# Mutating a minibinder against a MaoC-like protein

A proline on a loop of the target, a MaoC-like domain-containing protein from Myxococcia, offers its nonpolar ring to a cluster of hydrophobic side chains on a 65-residue helical minibinder.

Target sequence: MQYFEDIQVGDTRESEEPYELTADEIVEFCKKWDPLPFHVDPQAAAATPVGKLFTSAVHSVAIAIRLGHQLQRQPTATVMGLGWDEVRFHVPACAGDRLRLRGEIIEVRPSESKPQLGIIRSLLTLTNQRGDPVISFKAAALVQRRSQDG

Starting binder: SKLSEKEKEERFFELREEYIEYFKKGKILEFFKQTSKEDLEILYEFGNIYGLFDIAVMAKAILEQ

A model of the two together, with the target as the first chain:
Amino acid sequence: MQYFEDIQVGDTRESEEPYELTADEIVEFCKKWDPLPFHVDPQAAAATPVGKLFTSAVHSVAIAIRLGHQLQRQPTATVMGLGWDEVRFHVPACAGDRLRLRGEIIEVRPSESKPQLGIIRSLLTLTNQRGDPVISFKAAALVQRRSQDG
Amino acid sequence: SKLSEKEKEERFFELREEYIEYFKKGKILEFFKQTSKEDLEILYEFGNIYGLFDIAVMAKAILEQ
């Protein structure tokens, strides 16, 4: 079990297995959720600056969330998430990409309102096989502190 | 002269309207090929701000070539 005191700025973690993004998955997702021509038709995608089938931003977010479950090799004493900030898209996620999520702790501080808890903020980055960022965002969470022995 | 952040935002919305007309005609690549580097940077930045992510990543694809 990892507690607030075990977590330090600069700690990094990565998802273990790459996520293999296929053309079929992109088409199935985007037909339902974001059916723009360049997300569902490879010929339409070839006629964009990207030049090949690429997925919706929403699908990239879903993949990042799924891979986020792989960052925890040991349980962390998390009470609750506090939301996301600074969501940014850089390069598209394309058919054939192999994706990984990297997390870096960028802030640790005690909670002012709940002194038994600490606040942890992470920079999460979904990357492709070339190391390019696809999406990045900052996520905050409340984490339990260790009990003090008297 | 250099554009302010407000002037860039106004330019973004002009560019968005132009993009929409090219999109309707199936000519997205033509739109981006004729767009200046400065306007591509505006599309990337403000596309991210306003949640127009397809426009942002397409602009980025040109800027990185």
């Amino acid at each position: 079990m990892q507690y607030f005191e075990d977590i330090q700025v600069g700690d990094t973690r990565e998802s273990e297995e790459p996520y293999e993004l296929t053309a079929d998955e992109i088409v199935e997702f985007c037909k339902k959720w974001d059916p723009l021509p360049f997300h569902v038709d490879p010929q339409a995608a070839a006629a964009t600056p990207v030049g090949k089938l690429f997925t919706s931003a929403v699908h990239s977010v879903a993949i990042a969330i799924r891979l986020g479950h792989q960052l925890q090799r040991q349980p962390t004493a998390t009470v609750m998430g506090l939301g996301w900030d600074e969501v940014r898209f850089h390069v598209p996620a394309c058919a054939g990409d192999r994706l990984r999520l990297r997390g870096e702790i960028i802030e640790v501080r005690p909670s002012e309102s709940k002194p038994q808890l600490g606040i942890i903020r992470s920079l999460l980055t979904l990357t492709n096989q070339r190391g390019d960022p696809v999406i990045s965002f900052k996520a905050a969470a409340l984490v339990q502190r260790r009990s003090q022995d008297g | 002269s250099k554009l302010s952040e407000k002037e860039k935002e106004e330019r973004f919305f002009e560019l968005r309207e132009e993009y929409i007309e090219y999109f309707k005609k199936g000519k997205i690549l033509e739109f981006f090929k004729q767009t200046s580097k400065e306007d591509l940077e505006i599309l990337y930045e403000f596309g991210n701000i306003y949640g127009l992510f397809d426009i942002a990543v397409m602009a980025k694809a040109i800027l990185e070539q």

That proline is Pro49, and the site also takes in the target's Phe38 and His39 and a loop from Val87 to Pro92. Every structure here is predicted, and every binding outcome is inferred rather than measured. Each mutant is made from the running best, initially the starting binder, and compared with it.

## Tyr44Leu and Val57Tyr

Binder Tyr44, on helix 3, hydrogen-bonds to target Arg88, His90 and the Phe89 backbone, while Val57, on helix 4, rests against target Pro92. Replacing both is expected to leave affinity about the same, so neither mutation is kept. Leu44 has no steady contact, whereas Tyr57 spreads across target Phe54, Ala57 and Phe89 through Pro92. A loss and a gain may cancel.

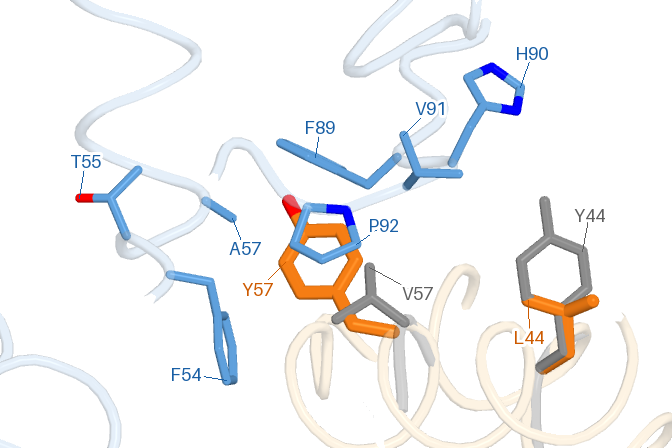
Val57Tyr and Tyr44Leu near target Phe54 and Phe89 through Pro92, with old side chains gray, new ones orange and target residues blue. Only one of the repeated predictions is pictured each time, with dashes for its possible hydrogen bonds; a bond that most other predictions lack is treated as absent in the text.

## Val57Ile and Glu64Gly

Binder Val57 meets target Pro92, and Glu64 grazes target Val91. By the model, this mutant is about as likely to bind, and it is set aside. Ile57 adds contact with target Phe89, while binder Tyr44 stops packing against target Arg88.

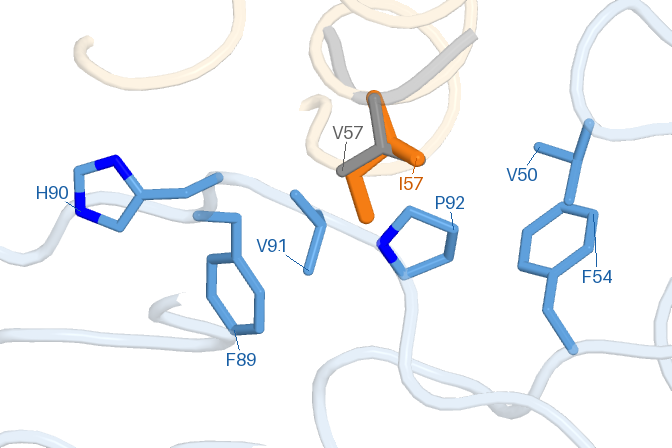
Val57Ile near target Phe54, Phe89 and Pro92.

## Tyr44Phe and Lys60Arg

Binder Tyr44 gives up the hydroxyl that bonds to the target loop, and Lys60, which brushes target His90, becomes arginine. The mutant is more likely to bind, by the model, and becomes the running best. Phe44 only skims the loop, but Arg60 lies against target His90 and hydrogen-bonds to it. Its broad guanidinium group may suit the histidine ring, though neither mutation is tested alone.

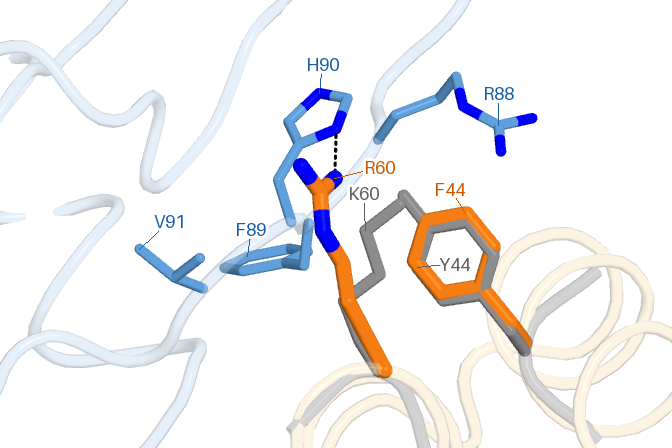
Tyr44Phe and Lys60Arg beside target Arg88 through Val91.

## Phe44Asp and Asp54Glu

Binder Phe44 lightly touches target Arg88 through His90. Binder Asp54 contacts target Phe38 and hydrogen-bonds to His39, close to the like-charged Asp34. These mutations are expected to reduce affinity and are dropped. Asp44 makes no steady contact, and Glu54 keeps target Phe38 but loses the His39 bond. Glutamate's extra carbon may misplace the carboxylate, although removing the ring at binder position 44 could also matter.

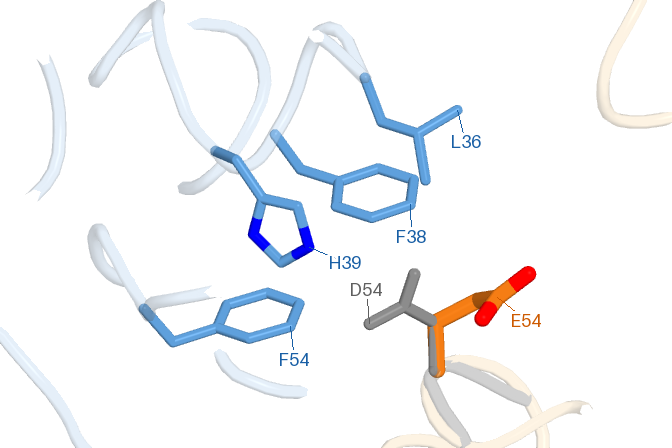
Asp54Glu near target Phe38 and His39.

## Ile62Gln and Glu64Asp

Late in binder helix 4, Ile62 leans on target Pro49 and Glu64 grazes target Val91. This pair is expected to enhance affinity and is carried forward. Both new residues keep those contacts, and the gains appear nearby: binder Met58 reaches target Phe54, Arg60 reaches target Val91, and Gln65 hydrogen-bonds to the target Pro49 backbone. The end of the helix may settle more closely onto the site.

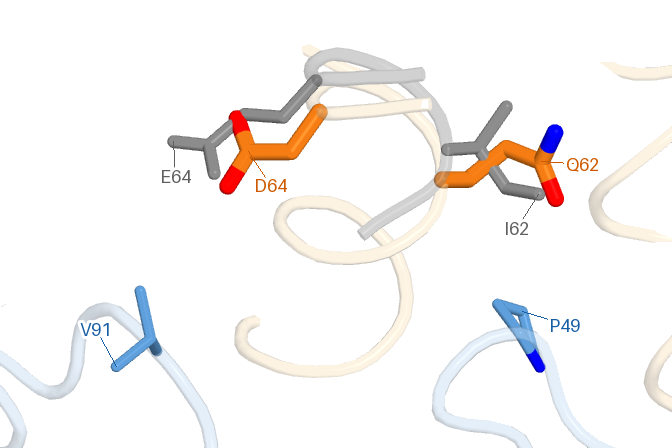
Ile62Gln and Glu64Asp with target Pro49 and Val91.

## Ile28Thr and Gln62Leu

Ile28, on binder helix 2, sits against target Phe38, and Gln62 against target Pro49. By the model, binding becomes less likely, so the running best stands. Thr28 leaves Phe38 and only brushes target Ala47 through Pro49. Leu62 still meets the proline, but binder Gln65 loses its hydrogen bond there. Either loss could explain the result.

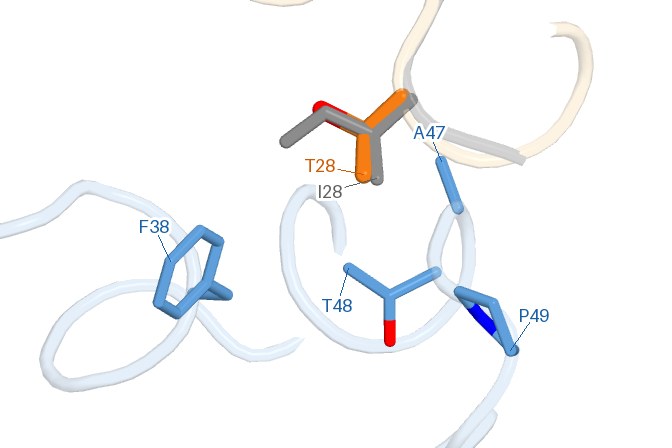
Ile28Thr near target Phe38 and Ala47 through Pro49.

## Phe44Tyr, Leu52Asp and Arg60Lys

In the running best, Phe44 contacts target His90, Arg60 contacts target His90 and Val91, and the loop residue Leu52 has no steady partner. Expected affinity hardly moves, and the mutant is not kept. Tyr44 hydrogen-bonds to His90, Lys60 only just reaches it, and Asp52 stays unengaged. Binder positions 44 and 60 may offer alternative ways to hold this histidine.

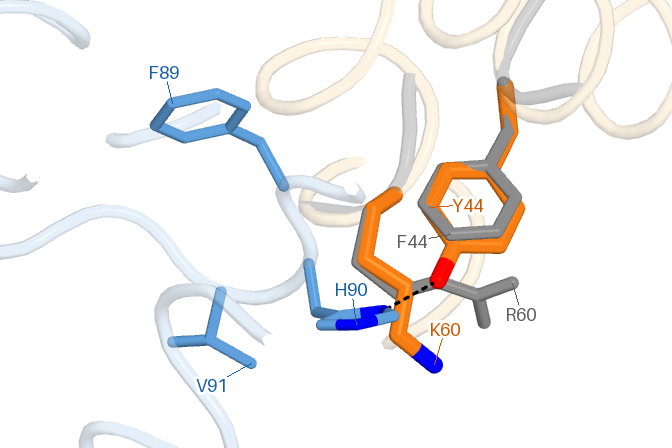
Phe44Tyr and Arg60Lys around target His90.

## Ile28Leu and Asn48Gln

Binder Ile28 touches target Phe38, while Asn48 lies against target Arg88 and hydrogen-bonds to the Phe89 backbone. The model finds this mutant about equally likely to bind, leaving the running best in place. Both replacements preserve those contacts, probably because their chemistry is so similar, and Gln48 adds packing against Phe89.

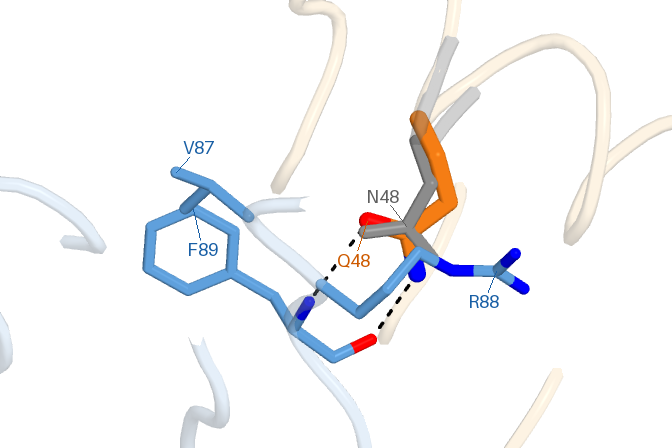
Asn48Gln beside target Val87, Arg88 and Phe89.

## Ile20Tyr and Lys25Ala

Ile20 and Lys25, on binder helix 1, have no steady contact with the target. Mutating them is expected to enhance affinity, giving a new running best. Neither new residue engages the target either. Binder Ile28 gains contact with target Thr48, but the contacts do not clearly explain the improvement.

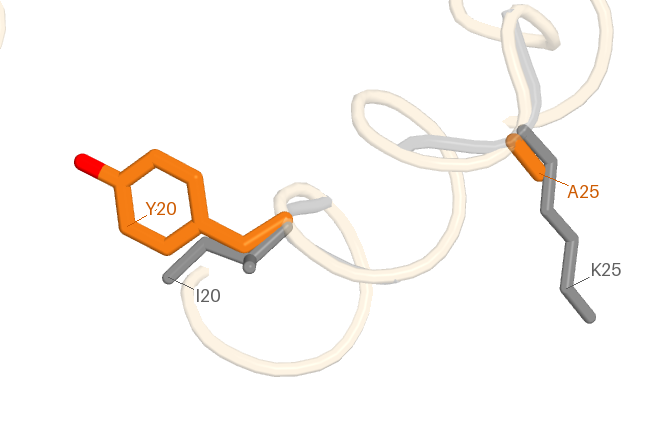
Ile20Tyr and Lys25Ala, with no target residue close enough to draw.

## Lys33Gln and Leu43Met

Binder Lys33, on helix 2, and Leu43, on helix 3, also lack steady target contacts. No appreciable change in affinity is expected, and both mutations are discarded. Gln33 and Met43 remain off the interface.

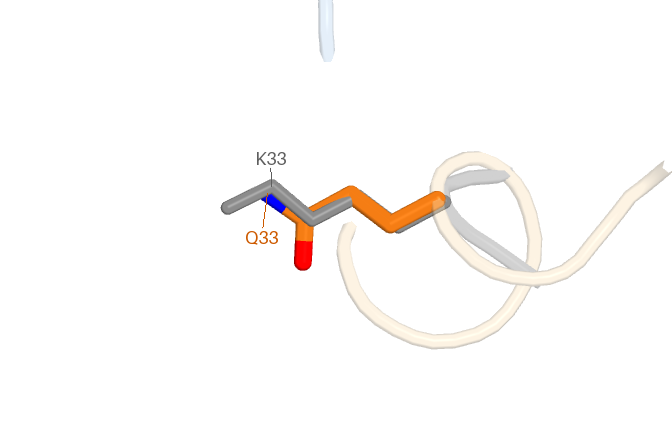
Lys33Gln, with no target residue near enough to show.

## Asn48Phe and Val57Tyr

Binder Asn48 touches target Arg88 and bonds to the Phe89 backbone, and Val57 now nestles among target Phe54, Phe89 and Pro92. With aromatic rings at both positions, the mutant is far less likely to bind, by the model, and is rejected. The rings touch more of the target loop, yet the backbone hydrogen bond disappears and binder Arg60 no longer rests on target His90 and Val91. Tyr57 is tolerated earlier alongside Leu44, so Phe48 or the combined bulk is the likelier cause.

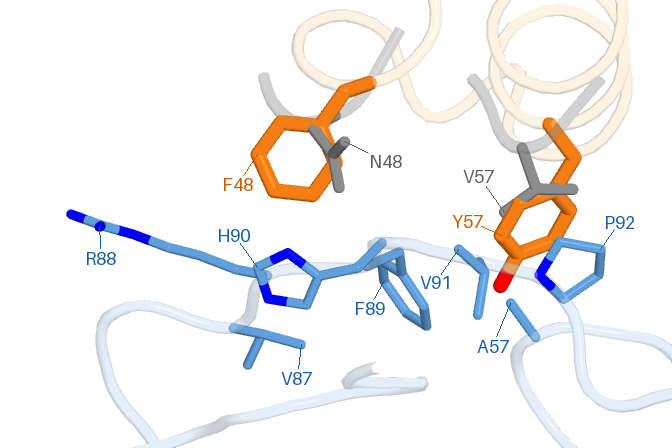
Asn48Phe and Val57Tyr along target Val87 through Pro92.

## Arg16Ala, Leu52Val and Arg60Ser

Binder Arg16 and Leu52 have no steady partners, while Arg60 covers target His90 and Val91. Together the mutations are expected to reduce affinity, so none is retained. Ala16 and Val52 stay unengaged. Ser60 bonds to the target His90 backbone but seems too short to replace arginine's packing, and binder Gln65 loses its bond to target Pro49.

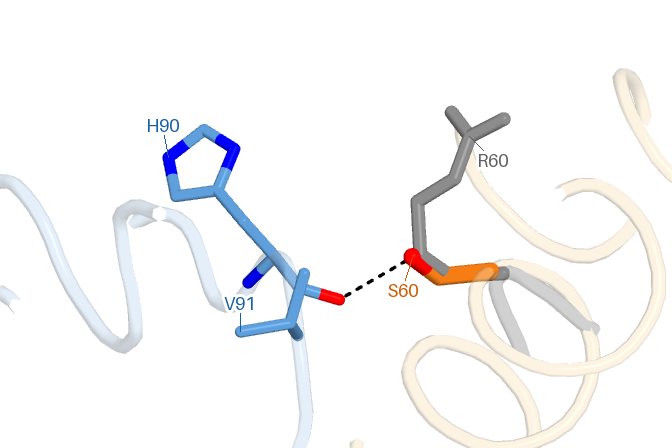
Arg60Ser beside target His90 and Val91.

## Phe32Tyr and Met58Phe

Binder Phe32 touches target Pro49, and Met58 fits among target Phe38, Thr48, Pro49 and Phe54. The model rates this mutant less likely to bind, and it is dropped. Both new residues keep those contacts, with Phe58 adding target Val50. However, binder Phe23 loses target Phe38, Val57 loses target Phe89, and Leu29 loses a backbone hydrogen bond to target Ala47. A rigid ring may displace neighbors that flexible methionine accommodates, though Tyr32 could contribute.

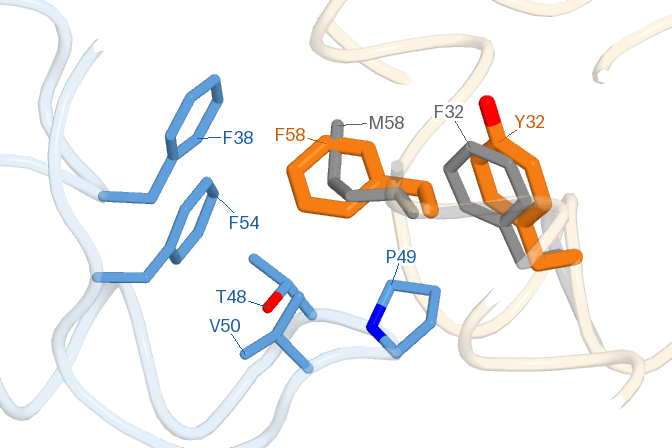
Met58Phe and Phe32Tyr near target Phe38, Pro49 and Phe54.

## Leu29Met, Asp54Trp and Gln62Phe

Binder Leu29 lies along target Ala47 through Pro49, Asp54 touches target Phe38 and bonds to His39, and Gln62 meets target Pro49. This combination is expected to reduce affinity sharply and is not kept. The binder can no longer be placed with confidence, so its new contacts are unknown. Bulky tryptophan in place of a small hydrogen-bonding residue is a plausible but unproven cause.

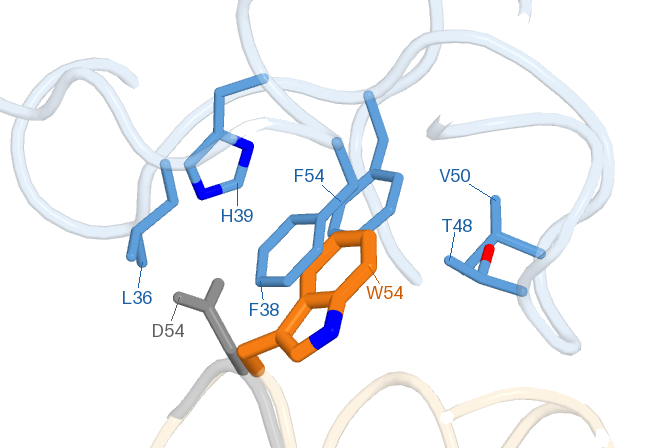
Asp54Trp laid onto the earlier design's pose, near target Phe38 and His39.

## Phe44Tyr, Val57Leu and Gln65Met

Binder Phe44 contacts target His90, Val57 contacts target Phe54, Phe89 and Pro92, and Gln65 bonds to the target Pro49 backbone. Binding is less likely, by the model, and the running best holds. Tyr44 regains hydrogen bonds to the loop, but Leu57 shifts to target Val91 and Pro92, and Met65 touches Pro49 without bonding. Binder Leu29 also loses its bond to target Ala47, and Arg60 its packing against target His90. These losses apparently outweigh the gains.

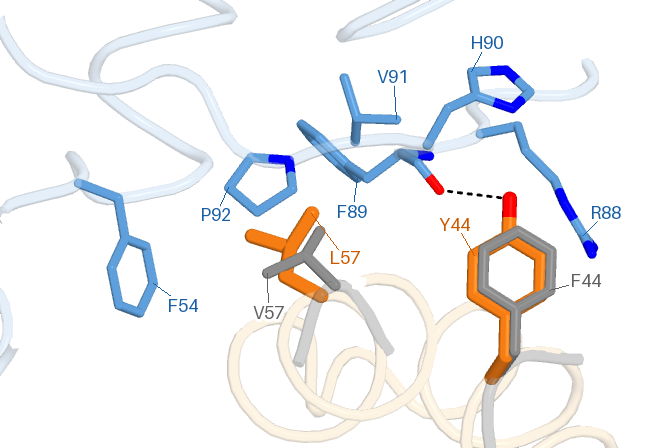
Val57Leu and Phe44Tyr near target Phe54 and Arg88 through Pro92.

## Glu17Lys, Glu21Lys and Leu52Lys

Glu17 and Glu21, on binder helix 1, and Leu52, in a binder loop, make no steady target contact. Changing them to lysine is expected to enhance affinity, and the mutant becomes the running best. The lysines form no steady contacts either, so contacts cannot account for the gain. The shift toward positive charge might act at longer range or on the binder's own fold.

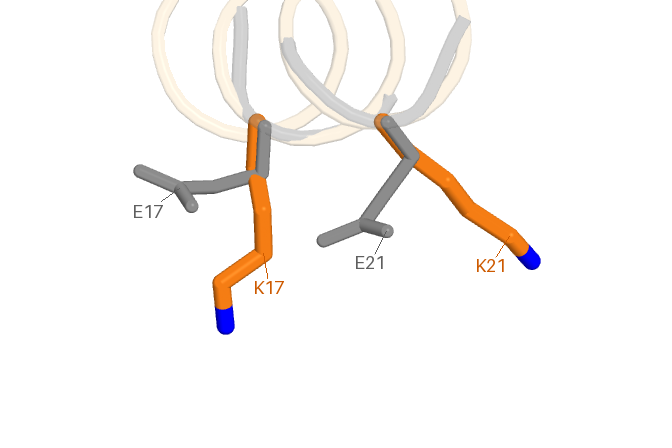
Glu17Lys and Glu21Lys, with no target residue close enough to draw.

## What this target wants from a binder

The overall best design carries Glu17Lys, Ile20Tyr, Glu21Lys, Lys25Ala, Tyr44Phe, Leu52Lys, Lys60Arg, Ile62Gln and Glu64Asp. By the model, it is far more likely to bind than the starting binder, and its interface is predicted with confidence.

Final binder: SKLSEKEKEERFFELRKEYYKYFKAGKILEFFKQTSKEDLEILFEFGNIYGKFDIAVMARAQLDQ

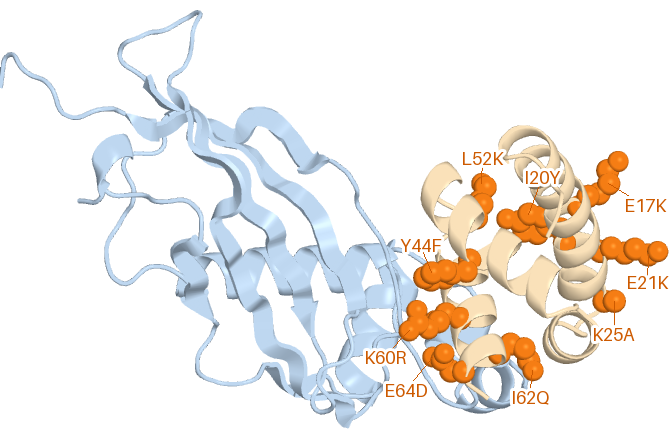
The final complex, with the target pale blue, the binder pale orange and side chains that differ from the start as orange spheres.

The predictions favor a hydrophobic cover over target Phe38 and Pro49, supplied by binder Phe23, Ile28, Leu29, Phe32, Ala61 and a flexible Met58. Binder Phe53 and a compact valine or isoleucine at position 57 extend it to target Phe89.

Around this cover, they favor polar binder residues that can hydrogen-bond: Asp54 to target His39, asparagine or glutamine at 48 to the target Phe89 backbone, and Gln65 to the target Pro49 backbone. Target His90 appears served by either Arg60 or Tyr44 of the binder. Binder Gln62 with Asp64 is also favored, as are the retained mutations outside the interface, though only as groups.

The predictions disfavor mutants that put large rings at binder positions 48, 54 or 58, shorten Ile28 or Arg60, or give up the hydrogen bonds of Asn48, Asp54 or Gln65. Each such change comes with other mutations, but the pattern suggests that added contact is of little use when it dislodges the interactions already there.